The target was the bacterial molybdopterin synthase catalytic subunit.

Target sequence: MDRVTSHKSRTTIRSSKEPSPSKKKEVRRTRDTDFFKITSQKIKIEEVIRKVFDAEAGALVVFIGTVRKTSRGREIKYLEYEAYKEMALKEFRKIAKVIKESWNIRRLAIVHRLGKLNLGEASVLIAVSAPHRKEAYQASRYIIEKLKQSIPIWKKEVWEGGEEWIQGS

Starting minibinder, 71 residues: MKVVLSREEAKRLLDYPEIAFLENDEVSDERRLEAGKKFHAILDPYREKYGSIADVGRNERGELVLEFRKR

Predicted starting complex, target first:
């Protein structure tokens, strides 16, 4: 049956529909508790945050990366993000595995936007829920640092006098 | 619009992301920067010709494909 555990309750978004089990699907834990998305559309912040709500979580930490006006002494007009999406999603899954092995968390979401972003727009949203705030903060920090260091998402900074591709998110 | 890269172009393009964009404690910052420049040098002619890249991915035959944004 499911080679997996007995997390049973909720699938069912279709609310309904689908019964249970006596046995419903187990679910692969990383897939049921993780929400990863790379999109050219504006990030739907509230919708993403709701993906990590969990009845057993007493803490939820959200990080939103935004486009800053200045970078390396220049006044930025806008950014443009590109990605190797398949590789980036694979890296998100690796990060999720590490944090679940390291901390007691409940759910996580990582959403990154691509394309042209104007000043103040959100480029990335990371949300983590956990039973208590310490684990939520620790896991969130790990995700943020890994995304800054090792993900195949790159950006072009455009300013009045030029433009330059910068590695990293 | 999509462009399928030749096997030689695909091999060169894939060599640089692991050095430039993925964590590797044995690679210096200078080497990361150089790899990033070489990576973008491969993409820049396509950007000049077709515009911004929406995705670098693979098709069902495993070939590396550049997908460009529509206007």
């Amino acid at each position: 049956m499911d080679r997996v555990t007995s997390h049973k309750s909720r699938t069912t978004i279709r609310s309904s529909k689908e019964p249970s089990p006596s046995k419903k699907k187990e679910v692969r834990r990383t897939r049921d508790t993780d929400f990863f998305k790379i999109t050219s559309q504006k990030i739907k912040i509230e919708e993403v945050i709701r993906k990590v709500f969990d009845a057993e979580a007493g803490a939820l930490v959200v990080f939103i990366g935004t486009v800053r006006k200045t970078s390396r002494g220049r006044e930025i007009k806008y950014l443009e993000y590109e990605a190797y999406k398949e590789m980036a999603l694979k890296e998100f899954r690796k990060i999720a595995k590490v944090i679940k092995e390291s901390w007691n968390i409940r759910r996580l979401a990582i959403v990154h936007r691509l394309g042209k972003l104007n000043l103040g727009e959100a480029s990335v949203l990371i949300a983590v829920s956990a039973p208590h705030r310490k684990e939520a903060y620790q896991a969130s920090r790990y995700i943020i640092e890994k995304l800054k260091q090792s993900i195949p998402i790159w950006k072009k900074e455009v300013w009045e006098g030029g433009e330059e591709w910068i590695q990293g998110s | 619009m999509k462009v399928v890269l030749s096997r030689e172009e695909a091999k060169r393009l894939l060599d640089y992301p692991e050095i430039a964009f993925l964590e590797n404690d044995e690679v210096s910052d200078e080497r990361r920067l150089e790899a990033g420049k070489k990576f973008h040098a491969i993409l820049d002619p396509y950007r000049e010709k077709y515009g911004s890249i929406a995705d670098v991915g693979r098709n069902e035959r495993g070939e590396l494909v550049l997908e460009f944004r529509k206007r």

All structures and outcomes described here were predicted computationally, and none was tested against experiment.

The first candidate carried the binder substitutions F21Y and D55W and ranked far lower than the starting design. Binder F21 had rested against target P152, W154 and Q167, with a backbone hydrogen bond to I151, while binder D55 had hydrogen-bonded to the backbone of target K85. The variant could not be placed reliably on the target. An added hydroxyl in a largely nonpolar site, or an indole replacing a small hydrogen-bond acceptor, could have been responsible. The starting design remained the baseline.

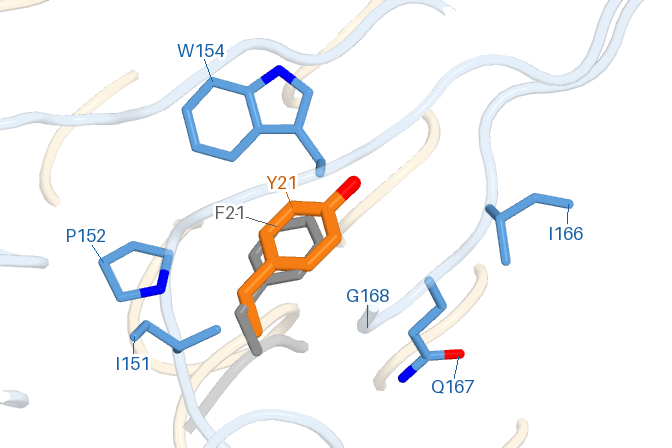
F21Y near target I151, P152, W154 and Q167, with the old side chain in gray, the new one in orange and target residues in blue. These views use one predicted model apiece and draw its polar contacts as dashes; the discussion ignores those that don't recur across predictions.

L22I with G36A was superior by the score. In a binder loop, L22 had packed against target M87, E91 and I151; isoleucine kept the first two and exchanged I151 for P152. Binder A36 grazed target Q167, where glycine had made no steady contact. A better-fitting branched side chain or a steadier second helix were both plausible explanations. Both substitutions entered the baseline.

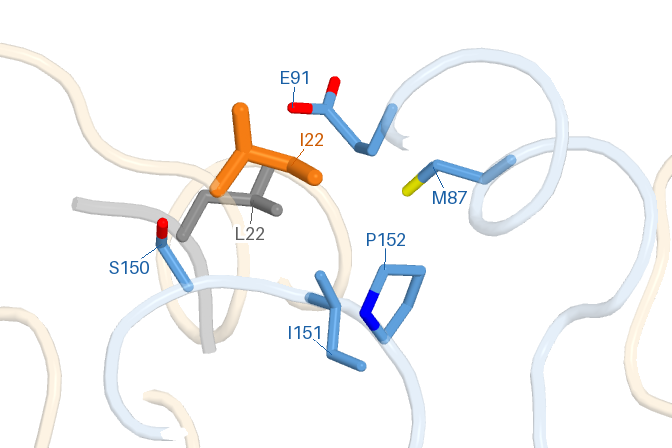
L22I among target M87, E91, I151 and P152.

The predicted effect of P17R with G57P was strongly negative. Binder P17 had lain against target Y84 and M87, and binder G57 had just reached Y84. No reliable arrangement of the complex emerged. Arginine may have suited that nonpolar patch poorly, and proline may have distorted the strand in which binder V56 bonded to the backbone of target A83.

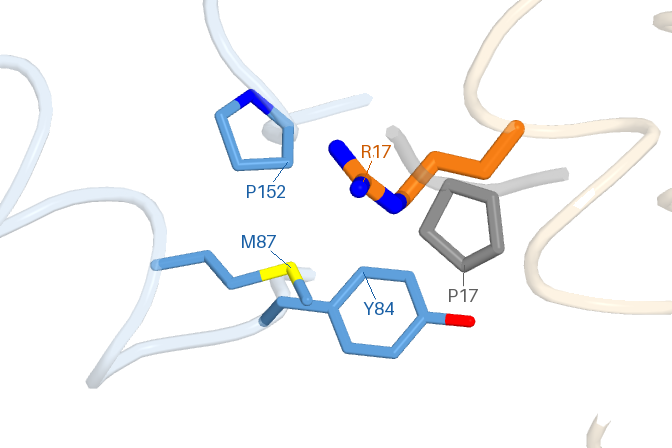
P17R beside target Y84, M87 and P152.

A candidate combining P17I and E63R ranked far higher than the baseline. Binder I17 packed on target M87, whereas proline had also reached Y84, and binder position 63 made no steady contact before or after. Elsewhere, binder L33 gained packing on target Q167, and binder R58 lost a hydrogen bond to target Y84. These shifts did not readily explain so large a gain. Replacing proline may have relaxed the first helix while keeping it nonpolar there, but the charge reversal could also have contributed. Both substitutions were carried forward.

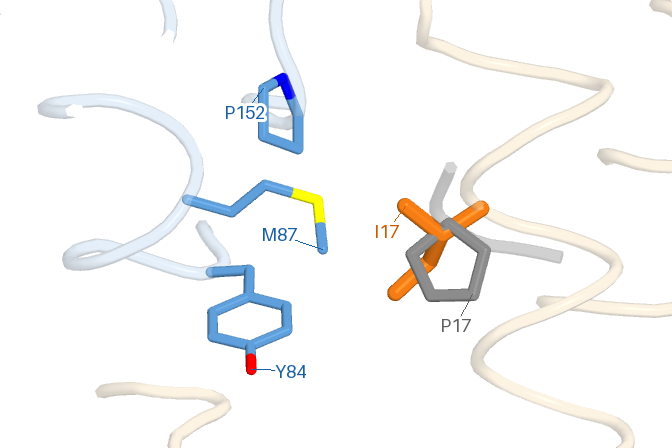
P17I beside target Y84, M87 and P152.

A20K with E23K left the ranking essentially unchanged and was not adopted. Binder A20 had hydrogen-bonded through its backbone to target Q167, and K20 bonded to that residue's backbone instead. Binder K23 gave up the glutamate's salt bridge to target K146, while binder F21 traded its backbone bond to target I151 for packing on S150 and I151. The salt bridge thus appeared dispensable, unless the new contacts compensated.

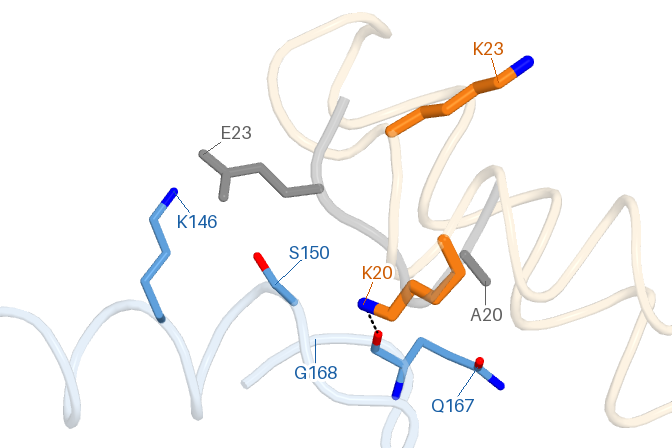
A20K and E23K with target K146, S150, Q167 and G168.

R47A and R58W together were predicted to weaken binding greatly. Binder R47 had formed a salt bridge with target E82 and lain against W165, whereas binder R58 had only brushed target Y84. The variant's placement was too uncertain to assign contacts. Alanine offered neither the charge nor the reach of arginine, a likely cost, although the bulky tryptophan could not be excluded.

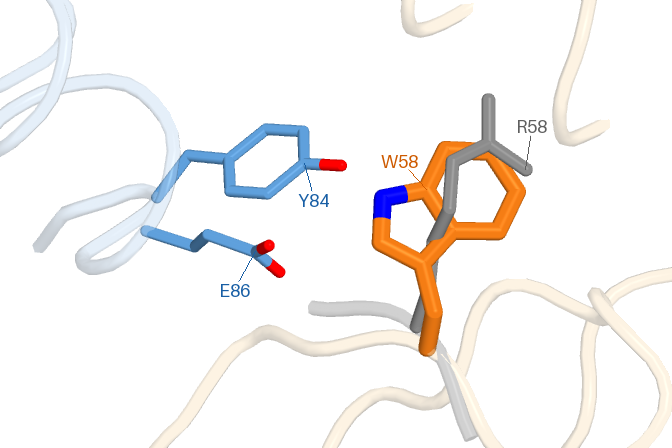
R58W near target Y84 and E86, with the variant superimposed on the baseline pose.

Pairing A54I with R69Q gave a candidate inferior by the score. Binder position 54 stayed at the fringe of target K85 and L114. Binder R69 had hydrogen-bonded to target S40 and the Y81 backbone and packed on L114, but glutamine held no steady contact. The shorter, neutral side chain probably could not span these partners as arginine had.

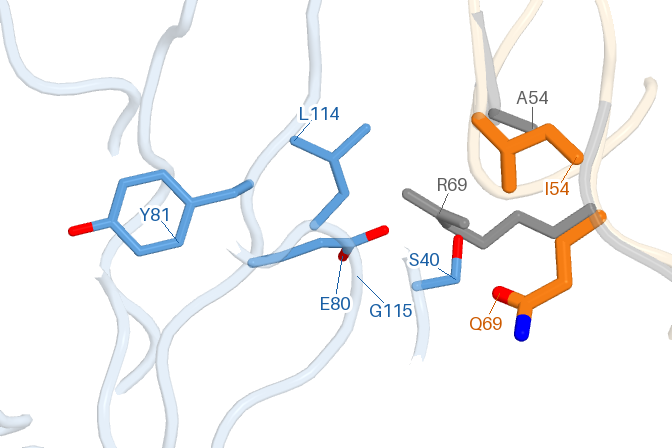
R69Q and A54I with target S40, Y81, L114 and G115.

For I17L with E23S, the predicted effect was about neutral, and the baseline was retained. Binder L17 packed on target Y84, P152 and W154 in place of M87. Binder S23 lost the salt bridge to target K146 and only skimmed Q149. Position 17 seemed to accept either aliphatic side chain, and the salt bridge again went without an evident penalty.

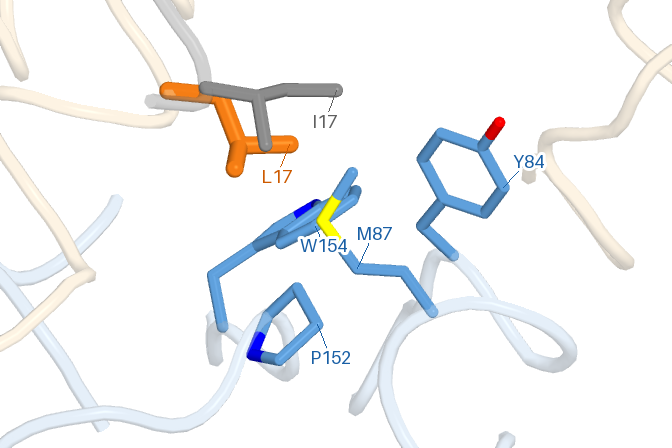
I17L among target Y84, M87, P152 and W154.

The candidate bearing E23M and R58L ranked about level with the baseline, which stayed in place. Binder M23 had no steady contact with target K146 or any other residue, and binder L58 remained marginal to target Y84. Binder F21 packed on target I151 instead of hydrogen-bonding to it. Neither of the removed charges appeared essential.

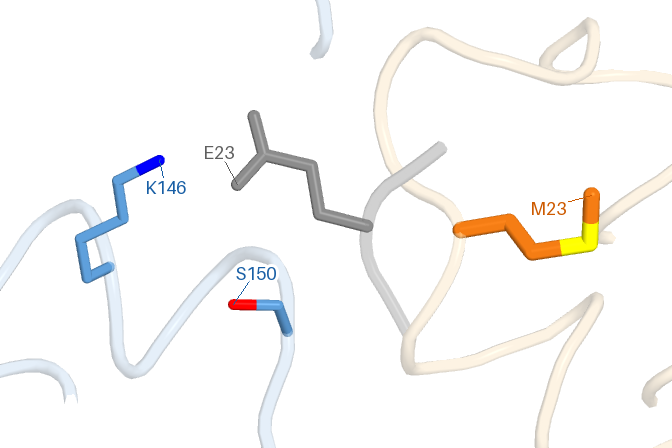
E23M near target K146 and S150.

Introducing D55F and R69M produced a far lower rank. Binder F55 still lay against target K85 but lacked the aspartate's hydrogen bond, although binder V56 gained a backbone bond to K85. Binder M69 packed on target G115, abandoning S40, Y81 and L114. Both substitutions replaced hydrogen-bonding groups with nonpolar ones, which presumably suited the target's exposed backbone poorly.

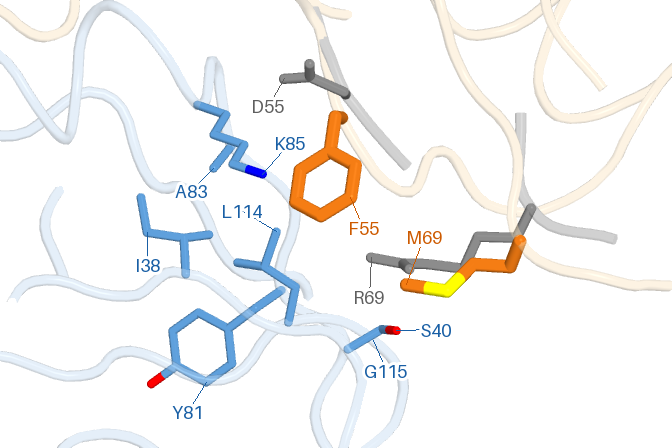
R69M and D55F with target S40, Y81, K85, L114 and G115.

F21L with R32Q was markedly inferior by the score. Binder L21 kept packing on target P152 and W154 but lost the backbone bond to I151, and binder position 32 remained barely in reach of target Q167. Binder I17 shifted from target M87 to W154, and binder L64 left target Y84. Leucine may have filled the aromatic ring's site incompletely, though its effect was not separated from that of R32Q.

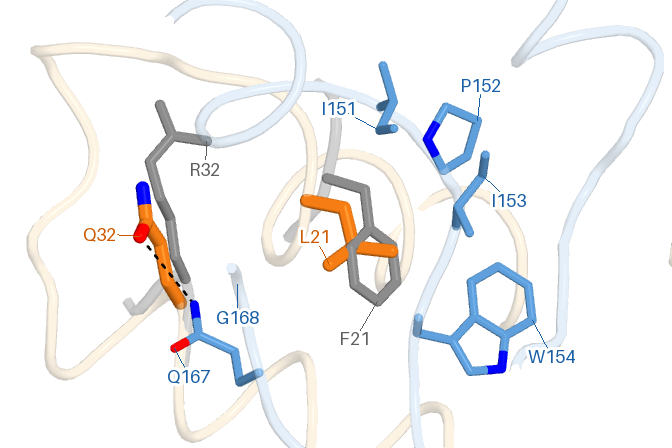
F21L and R32Q with target I151, P152, W154 and Q167.

Together, I17Q and A36V had a large negative predicted effect. Where isoleucine had packed on target M87, binder Q17 made only glancing contact with Y84, M87 and P152. Binder V36 packed on target Q167 more fully than alanine had, but binder L33 lost its contact there. A polar amide probably matched the nonpolar patch badly, and valine, less favorable in helices than alanine, may have added to the cost.

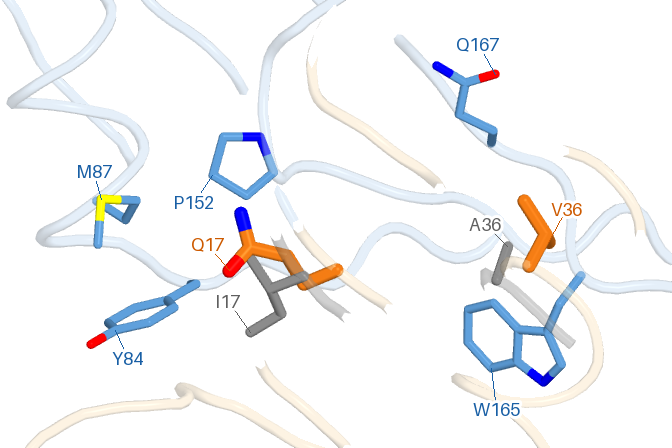
I17Q and A36V with target Y84, M87, P152 and Q167.

The combination of R47L and V56I ranked far below the baseline. Binder L47 preserved packing on target W165 but could not form the salt bridge to E82. Binder I56 kept valine's contacts with target A83, Y84 and W154, while target Q167 packed against binder F21 instead of L33. The missing charge was the most evident explanation, although crowding by the larger isoleucine remained possible.

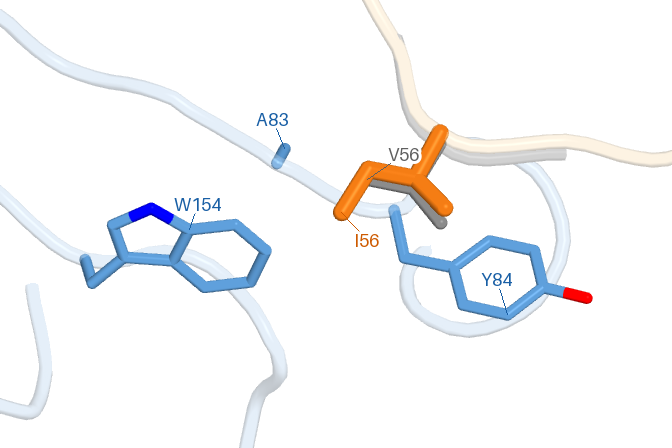
V56I beside target A83, Y84 and W154.

A20H with R69L was predicted to weaken binding substantially. Binder H20 lost alanine's backbone hydrogen bond to target Q167, and binder L69 merely grazed target S40 and G115, without arginine's hydrogen bonds. Binder F21 also lost its backbone bond to target I151. A new salt bridge between binder R58 and target E86 evidently did not offset these changes.

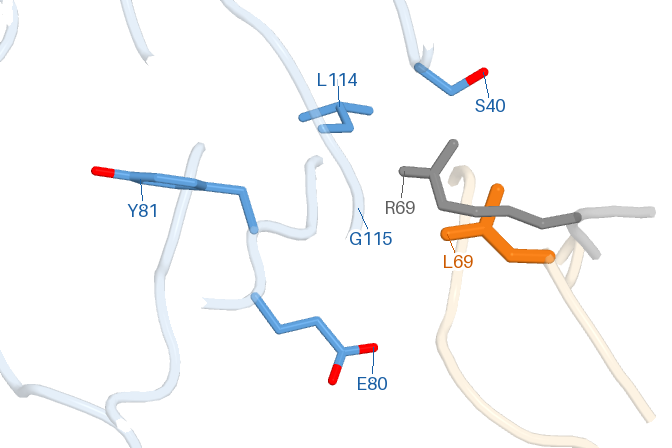
R69L near target S40, Y81, L114 and G115.

With R47Q and A54N, the candidate was far inferior by the score. No dependable model of the complex was obtained, so the new contacts were unknown. Binder A54 had been peripheral to target K85 and L114, whereas binder R47 had engaged target E82 and W165. Neutral glutamine could not supply a salt bridge, consistent with a need for positive charge at this position.

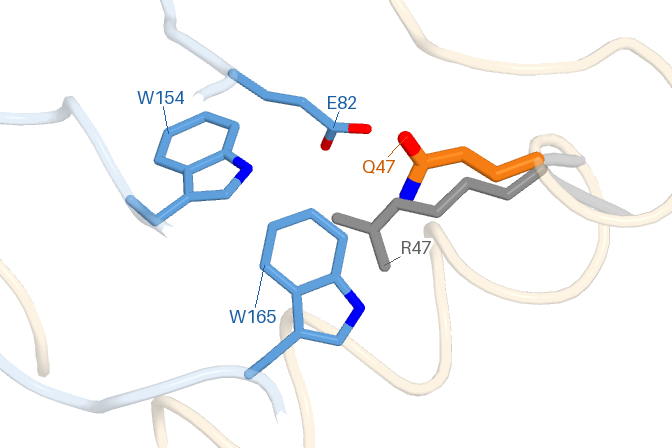
R47Q near target E82, W154 and W165, with the variant superimposed on the baseline pose.

F21M with R58Q ranked lower. Binder M21 retained the backbone bond to target I151 and packed on I151, P152, W154 and Q167, while binder Q58 lightly touched target Y84 and E86. Binder I17 moved from target M87 to W154, and binder L33 left target Q167. Despite its broad contacts, flexible methionine may have been an imperfect replacement for a flat ring against proline and tryptophan.

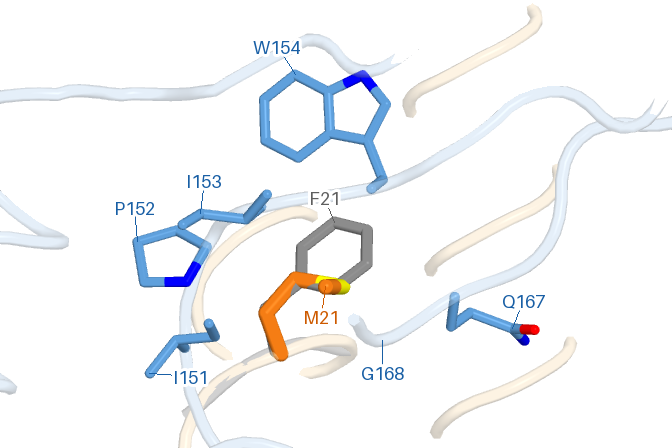
F21M among target I151, P152, W154 and Q167.

The predicted effect of A20S with F21G was severely negative. Binder S20 lost the hydrogen bond to target Q167. Binder G21 lost both the bond to target I151 and the packing on P152 and W154, only brushing Q149 and S150. Binder I17, I22 and L33 also lost packing, suggesting that removing the ring, or adding backbone flexibility, loosened this whole side of the interface.

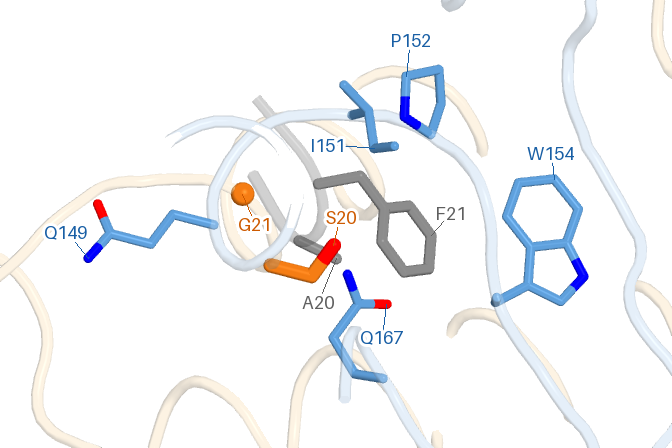
F21G and A20S with target Q149, I151, P152, W154 and Q167.

A candidate containing E18K and F39W was inferior by the score. Binder K18 just reached target M87, where glutamate had made no steady contact, and binder W39 packed on target W154 as phenylalanine had. However, binder I17 and L33 lost their packing, and binder F21 lost its backbone bond to target I151. The larger ring may have displaced its neighbors, though the charge reversal could also have mattered.

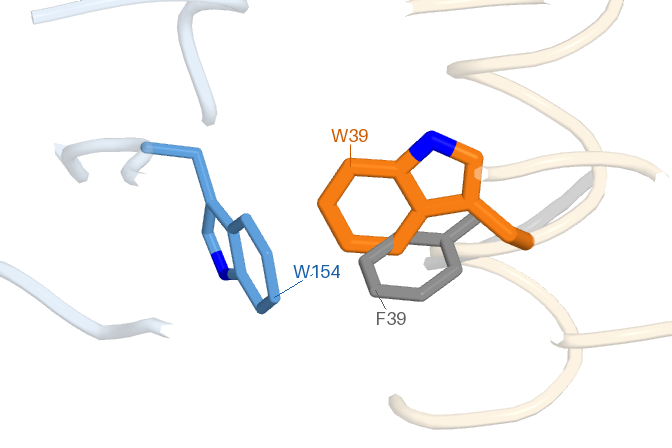
F39W against target W154.

I22F and D55Y were jointly predicted to weaken binding. Binder F22 spread over target M87, E91, S150 and P152, whereas the baseline isoleucine packed only on E91, and binder E23 gained a backbone bond to target Q149. Against this, binder Y55 lacked the hydrogen bond to target K85, and binder I17 and L33 lost their packing. The added aromatic surface apparently did not repay those losses.

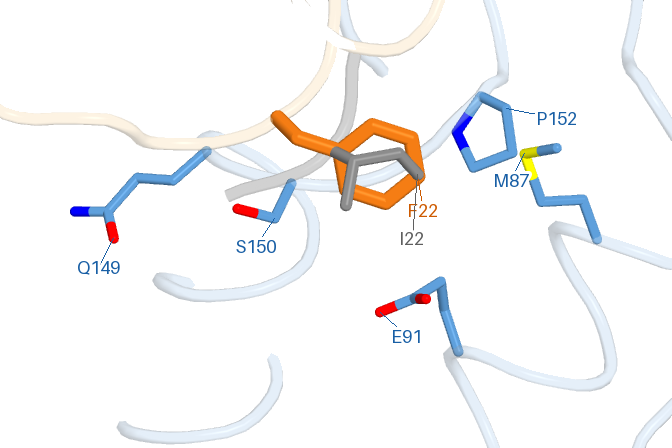
I22F among target M87, E91, Q149, S150 and P152.

The best design overall carried P17I, L22I, G36A and E63R. It ranked far higher than the starting design, and its interface was predicted with confidence.

Final sequence: MKVVLSREEAKRLLDYIEIAFIENDEVSDERRLEAAKKFHAILDPYREKYGSIADVGRNERGRLVLEFRKR

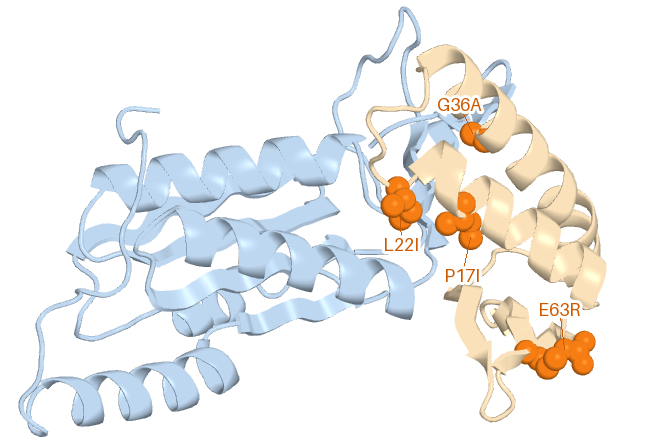
The final complex, with the target in pale blue, the binder in pale orange and side chains differing from the start as orange spheres.

Overall, the predictions favored a binder that covered the nonpolar surface of target Y84, M87, P152 and W154 with closely fitting side chains. On the binder, this meant phenylalanine at positions 21 and 39, isoleucine or leucine at 17, and valine at 56, which also paired with the backbone of target A83. Binder L14 and L64 added packing on target Y84, and binder H40 on target W154 and W165. Binder I22 and A36 were favored as a pair, as were I17 and R63, so their individual shares remained unresolved.

Around that core, the predictions favored specific polar partners: binder R47 for target E82 and W165, binder R69 for target S40 and the Y81 backbone, and binder D55 for the backbone of target K85. Every candidate that replaced one of these binder residues, or F21, ranked lower, though always alongside a second substitution. Binder position 23 was tolerant despite its salt bridge. The changes to avoid, as far as paired substitutions could show, were removing either anchoring arginine, putting aromatic bulk at 55, placing a polar or charged residue at 17, introducing proline into the contacting strand, and altering the ring at 21.